# Designing a minibinder against bacterial uridylate kinase

A methionine on one helix of bacterial uridylate kinase is the landmark of this site, with several side chains of a 63-residue minibinder gathered around its flexible, nonpolar arm.

Target sequence: MIGGGNIFRGIQGLRGASVQRATGDYMGMMATVINSLALMDTLEKMGVAVRVMSAIPIDRVSEPFILRRAVRHLEKGRLVIFAAGTGNPYFSTDTAAALRGSEVNANLIIKATKVDGVYDKDPMKHTDARKYNEISYYDVIRQRLSVMDTTAFSLCMDNKIPIIVLSLREKGNMRKAIEGQMIGTIVHG

Starting binder: MIKYKLELIVALKFTGKDGKKEIVVIEIENEAVDEAIEKYFMFLKEKLDEALEKHLKENGLNN

Here is the predicted structure of the unmutated complex.
Amino acid sequence: MIGGGNIFRGIQGLRGASVQRATGDYMGMMATVINSLALMDTLEKMGVAVRVMSAIPIDRVSEPFILRRAVRHLEKGRLVIFAAGTGNPYFSTDTAAALRGSEVNANLIIKATKVDGVYDKDPMKHTDARKYNEISYYDVIRQRLSVMDTTAFSLCMDNKIPIIVLSLREKGNMRKAIEGQMIGTIVHG
Amino acid sequence: MIKYKLELIVALKFTGKDGKKEIVVIEIENEAVDEAIEKYFMFLKEKLDEALEKHLKENGLNN
Repeated sequence: MIGGGNIFRGIQGLRGASVQRATGDYMGMMATVINSLALMDTLEKMGVAVRVMSAIPIDRVSEPFILRRAVRHLEKGRLVIFAAGTGNPYFSTDTAAALRGSEVNANLIIKATKVDGVYDKDPMKHTDARKYNEISYYDVIRQRLSVMDTTAFSLCMDNKIPIIVLSLREKGNMRKAIEGQMIGTIVHG
Repeated sequence: MIKYKLELIVALKFTGKDGKKEIVVIEIENEAVDEAIEKYFMFLKEKLDEALEKHLKENGLNN
């Protein structure tokens, strides 16, 4: 693994070694800058127009996140990678995604993660657990289901932004969801 | 055991099937116990699903 791997290892190890919360959160934000630059380089080599915008200004490596510039990049057909989360400790990546989505008036937030959707009960404990194709914000709250952290979920709900939860492991899932195929679980009003 | 939290957030804009412009934000998250930092974050989530199939064939769904 190139230098990025060593940095990831060091950052995650420090969090496991009882680093102060705020410091650990900043280290995590720096790790996302590294991931974002790696992704940008990879996508550019594929001929894809892309920009990285960081919530923490790092002048030599990225643009700062400025809303009107992000919108302009999107209008011009560029992918935008948002680095450094919210730029503030104590906020999760879920919250960063929800915040950025709200700011750019997103029509959809996709959370690609290790689970393939939202279930009515823990499928690891119950063989009869069933995955929802679709569920309302209200039912998520009423049934105390886990979709995103509470802050992020509330922000999406208040701004009426649908959320799709899908597996990061199946090829093409994100594209298929964007195209309107029923993948994972959609949460909406 | 050392766990790595792996995160990316990407946004895109495209023309949907109904002709309306749509914006999607994608959060990708994983964690790894090394293994070449879970194969270089699943080779940057398979080159962001082959750059969201070349940005939805140049910015329009099914163009």

That landmark is target Met174. The binder's two strands pair with the target's backbone, and a long loop crosses nearby helices. All structures and binding outcomes here are computed, not measured. Each candidate is made from, and compared with, the best design so far, called the parent sequence.

## 1. E29Q, Y40F and K45L

According to the structural model, E29Q, Y40F and K45L together increase binding. Binder Gln29 gives up a salt bridge to target Lys111 but removes a negative charge near Asp94. In the binder's loop, Phe40 still only grazes target Ala38, and Leu45 loses the lysine's hydrogen bond to Leu168. Relieving repulsion may help, but no replacement can be credited alone. This becomes the parent sequence.

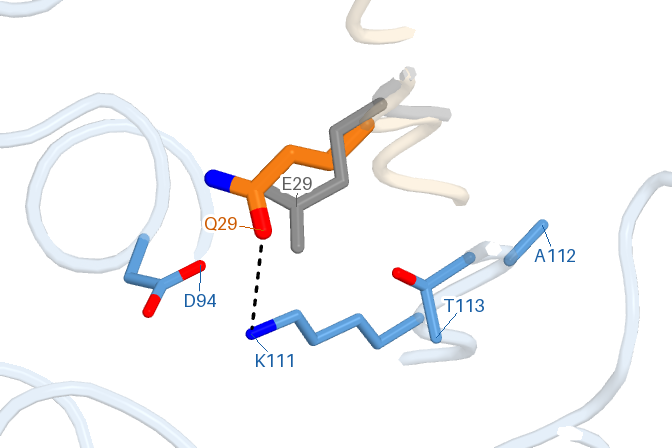
E29Q beside target Asp94, Lys111, Ala112 and Thr113, with the old side chain gray, the new one orange and target residues blue. Here and below, any dashes link polar atoms that lie close in one sampled model; the text counts only contacts that most of the models share.

## 2. L52E

The predicted affinity with L52E falls far below the parent's. Binder Leu52, in the loop, lightly touches target Met174, Arg175 and Ile178; glutamate makes no steady contact, and the pose shifts. A charge may be poorly accommodated beside this largely nonpolar patch.

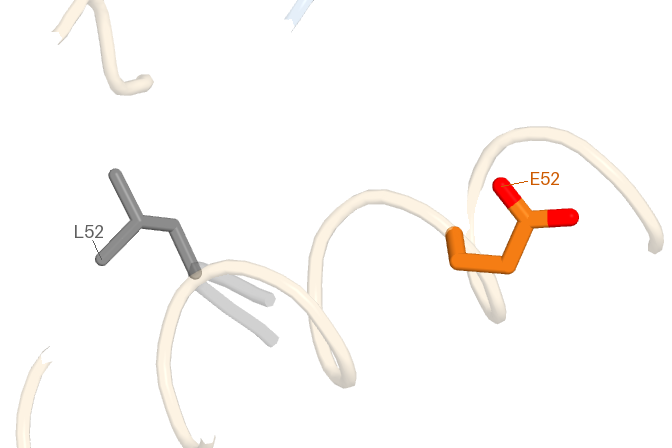
L52E, with the old binder laid onto the new pose and no target residue close enough to draw.

## 3. Y4H

In the Y4H variant, the binder's modelled hold is about the same. On the binder's first strand, Tyr4 rests against target Ile7, whereas histidine just brushes Arg9. The tyrosine's contact seems dispensable.

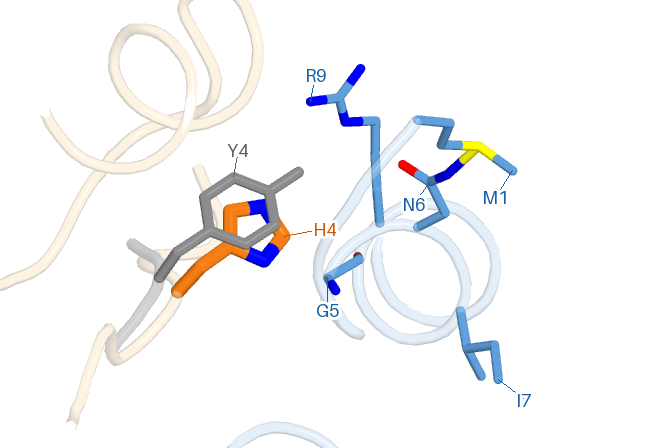
Y4H near target Ile7 and Arg9.

## 4. E27M

With E27M, predicted binding stays essentially unchanged. On the binder's second strand, methionine sheds both glutamate's hydrogen bond to target Asp94 and its repulsion from that residue, effects that may cancel. Backbone pairing with target Ile110 and Ala112 persists.

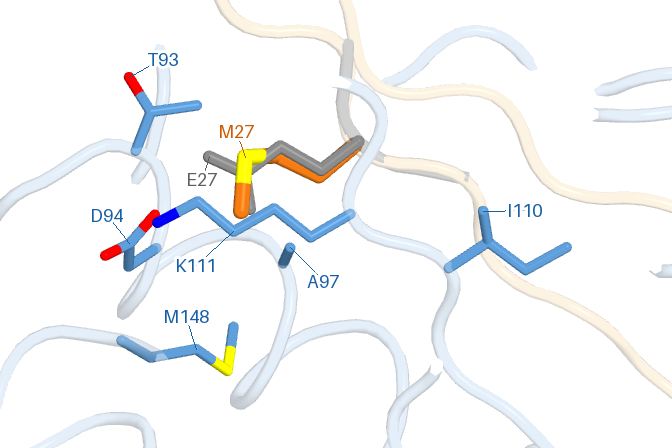
E27M among target Thr93, Asp94, Ala97 and Lys111.

## 5. F40M, A51D and L52V

The model has F40M, A51D and L52V together decreasing binding. Binder Met40 reaches target Met174, but Asp51 loses alanine's contact with Val48, Val52 makes no steady contact, and the pose shifts. Blame cannot be divided, though this echoes the earlier loss of Leu52.

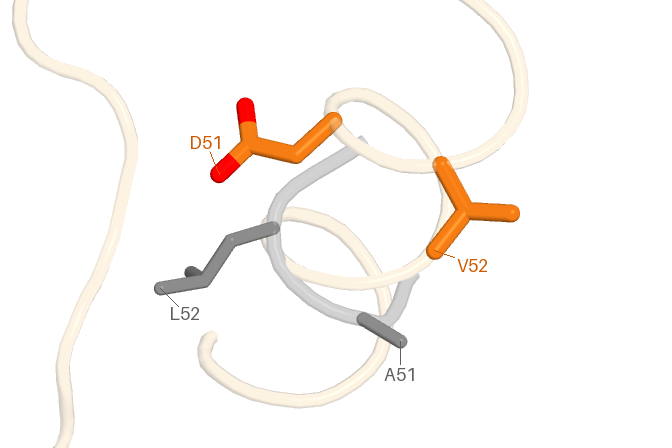
A51D and L52V, with the old binder laid onto the new pose and no target residue close enough to draw.

## 6. L44S

The computed affinity with L44S roughly equals the parent's. Binder Leu44 lies against target Ala38 and Leu39, while the small, polar serine only skims Leu39 and Thr42. This loop contact apparently contributes little.

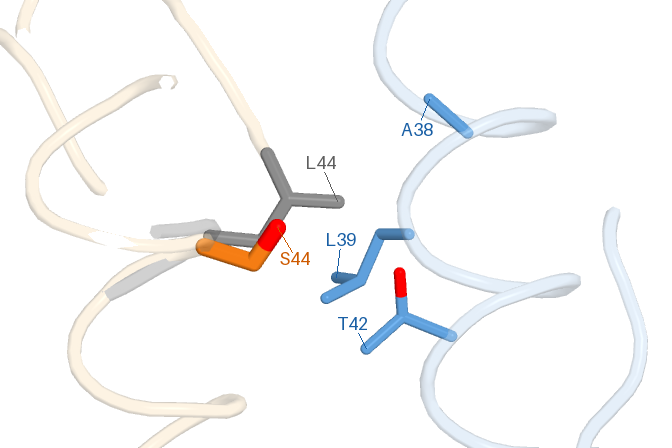
L44S beside target Ala38, Leu39 and Thr42.

## 7. A11T, E38Y and E53K

With A11T, E38Y and E53K, the predicted hold is about as strong as before. Binder Thr11 keeps its strand pairing with target Val80 and adds contact with Leu74. The loop replacements forfeit salt bridges to target Arg169 and Arg175, so those bridges are either minor or compensated.

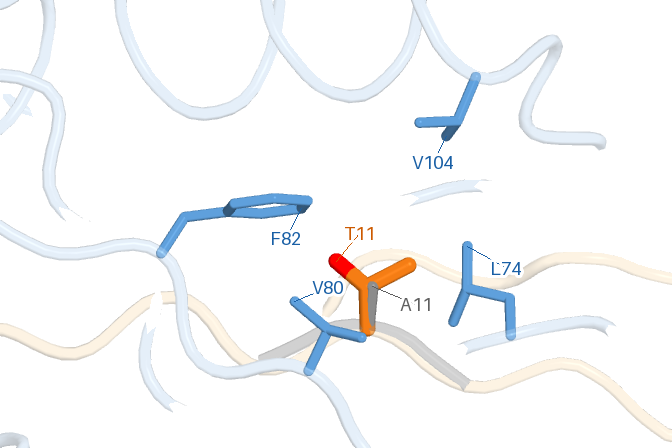
A11T among target Leu74, Val80, Phe82 and Val104.

## 8. F14Y, E22P and E27L

For F14Y, E22P and E27L, modelled binding remains near the parent's. Binder Tyr14 adds a hydrogen bond to the backbone of target Ile178, Pro22 still meets Asn107, and Leu27 keeps the strand pairing, much as methionine does. The extra hydrogen bond brings no evident net gain.

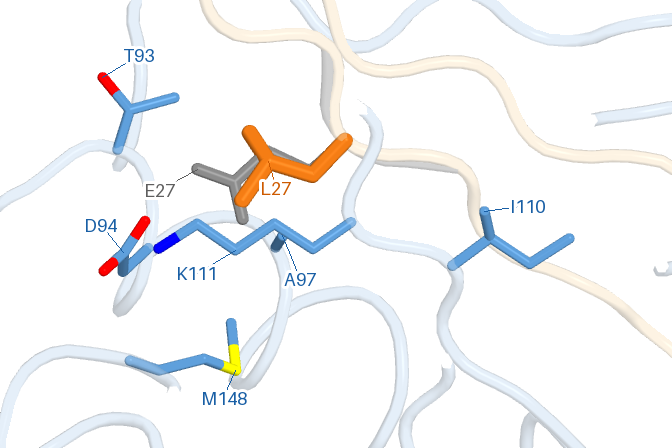
E27L among target Thr93, Asp94, Ala97 and Lys111.

## 9. E7R

According to the model, E7R leaves binding largely unaffected. On the binder's first strand, arginine loses glutamate's hydrogen bond to target Thr93 but still touches it, reaches Thr32 and gains a backbone hydrogen bond to Asn35. Either charge seems acceptable here.

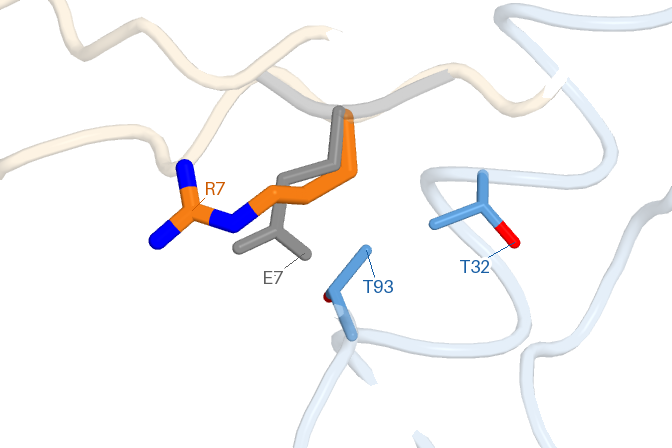
E7R beside target Thr32 and Thr93.

## 10. F14L, E27P and L44M

The affinity expected from F14L, E27P and L44M about matches the parent's. Binder Leu14 retains contact with target Ile178, and Met44 extends to Thr42. Pro27, lacking an amide hydrogen, loses the backbone bond to target Ile110 but keeps that to Ala112. New pairing between binder Ile23 and target Leu108 may compensate.

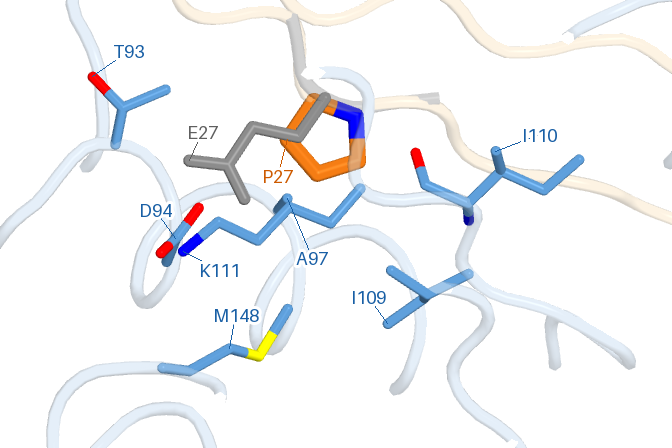
E27P beside target Ala97, Ile109, Ile110 and Lys111.

## 11. I2D

In the I2D variant, the computed hold hardly changes. Near the binder's amino terminus, isoleucine contacts target Arg9, whereas aspartate contacts Gln12. This end appears able to rearrange at little cost.

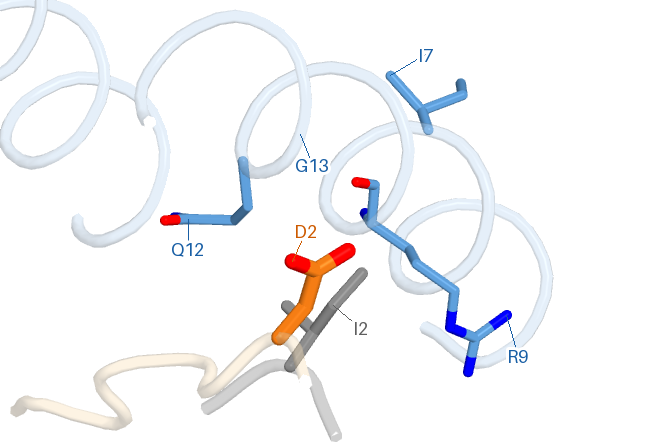
I2D near target Arg9 and Gln12.

## 12. I28E

With I28E, predicted binding deteriorates. Both side chains at this second-strand position touch target Met174, but glutamate brings a charge to a nonpolar surface, probably at the cost of shedding water. Neighboring binder residues 29 and 31 also lose hydrogen bonds to target Thr113 and Lys114.

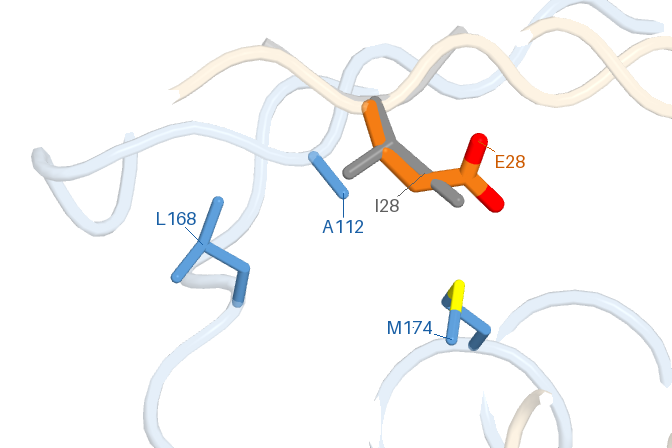
I28E among target Ala112, Leu168 and Met174.

## 13. I23Q

The model indicates that I23Q decreases binding. Binder Ile23, on the second strand, nestles among target Leu74, Val104 and Ala106. Glutamine keeps the backbone bonds to target Asn107 and adds a hydrogen bond to Asn105, but abandons that nonpolar cluster, apparently a poor exchange.

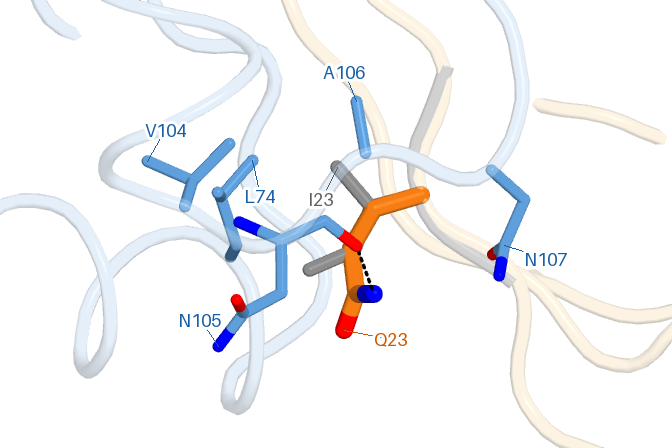
I23Q among target Leu74, Val104, Asn105, Ala106 and Asn107.

## 14. K5M, D49S and E50Q

The predicted affinity with K5M, D49S and E50Q is level with the parent's. Binder Met5 gains backbone pairing with target Gly5 and contact with Arg9, while Ser49 loses aspartate's salt bridge to Arg175 and its hydrogen bonds. Binder position 50 still only grazes target Met46. Gains and losses may offset each other.

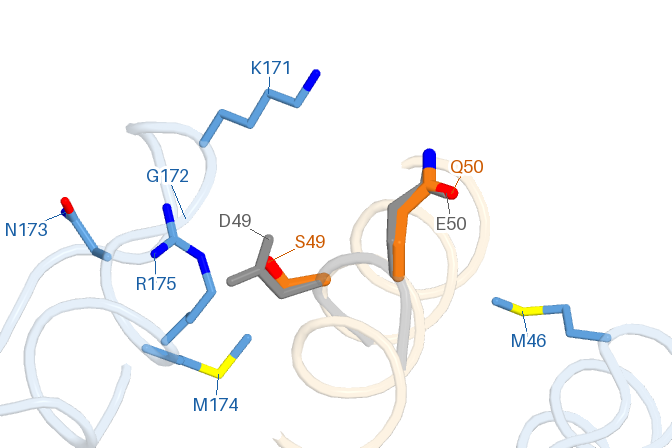
D49S and E50Q near target Met46, Gly172, Met174 and Arg175.

## 15. I23D

In the I23D variant, the modelled hold is weaker. Aspartate preserves the backbone bonds to target Asn107 but loses isoleucine's contacts with Leu74, Val104 and Ala106. Since neutral glutamine also does worse, lost nonpolar packing is a likelier explanation than charge alone.

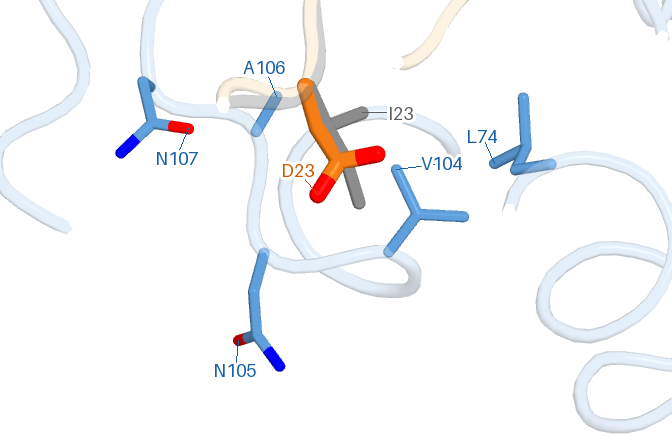
I23D among target Leu74, Val104, Ala106 and Asn107.

## 16. E27Y

With E27Y, computed binding holds about steady. Binder Tyr27 keeps the strand pairing, hydrogen-bonds to target Asp94 without glutamate's repulsion, and reaches Met148. The contacts do not explain why this yields no gain, but the position is evidently permissive.

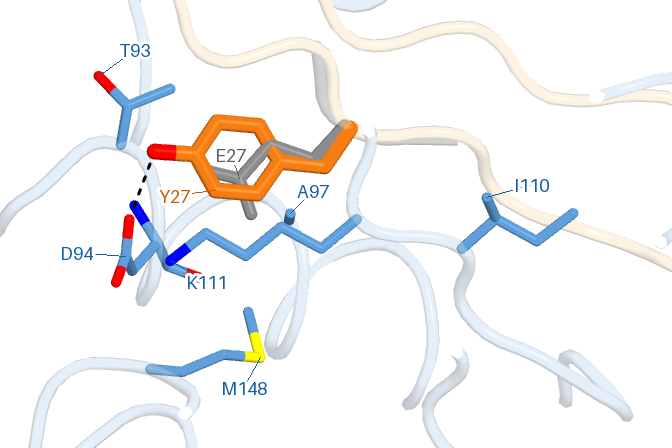
E27Y among target Thr93, Asp94, Lys111 and Met148.

## 17. N30L

According to the structural model, N30L increases binding. On the binder's second strand, asparagine and leucine both touch target Leu168, while binder Met42 loses its contact there. The improvement plausibly comes from giving the target's leucine a nonpolar partner in place of an amide. This replacement is kept.

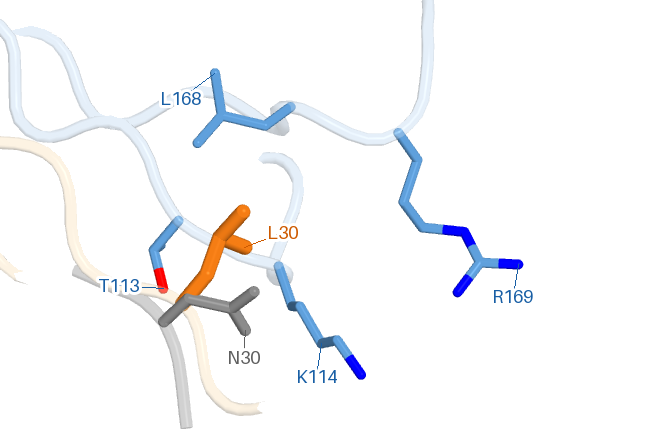
N30L near target Thr113, Lys114, Leu168 and Arg169.

## What the target wants

The best design carries E29Q, N30L, Y40F and K45L, and is predicted to bind far better than the starting binder.

Final binder: MIKYKLELIVALKFTGKDGKKEIVVIEIQLEAVDEAIEKFFMFLLEKLDEALEKHLKENGLNN

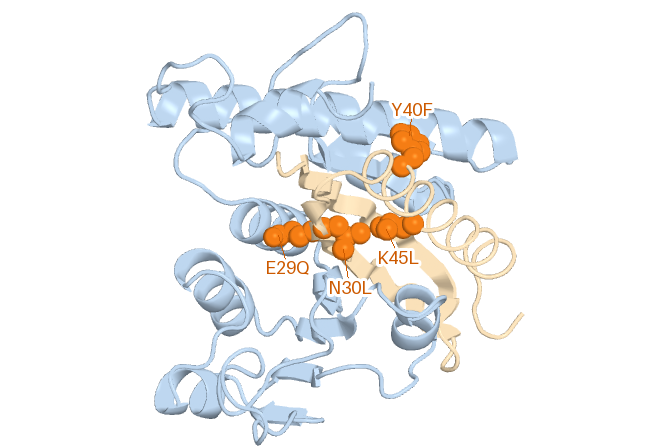
The final complex, with the target pale blue, the binder pale orange and side chains that differ from the start as orange spheres.

The modelled interface rests on backbone pairing: binder Ile9 and Ala11 with target Phe82 and Val80, and binder residues 23, 25, 27 and 29 with the target stretch from Asn107 to Ala112. Binder Leu8 and Leu48 also cover target Leu39, though neither is varied here.

The predictions favor nonpolar side chains at particular binder positions: Ile23 against target Leu74, Val104 and Ala106, Ile28 against Met174, and Leu30 against Leu168. They also favor keeping Leu52, which may steady the pose despite its light contacts. Gln29, Phe40 and Leu45 are supported only as a set.

Binder positions 2, 4, 7, 27 and 44 tolerate the replacements tried, and the loop's salt bridges look negotiable. The predictions argue against polar residues at 23, glutamate at 28 or 52, and trading nonpolar packing for an extra hydrogen bond.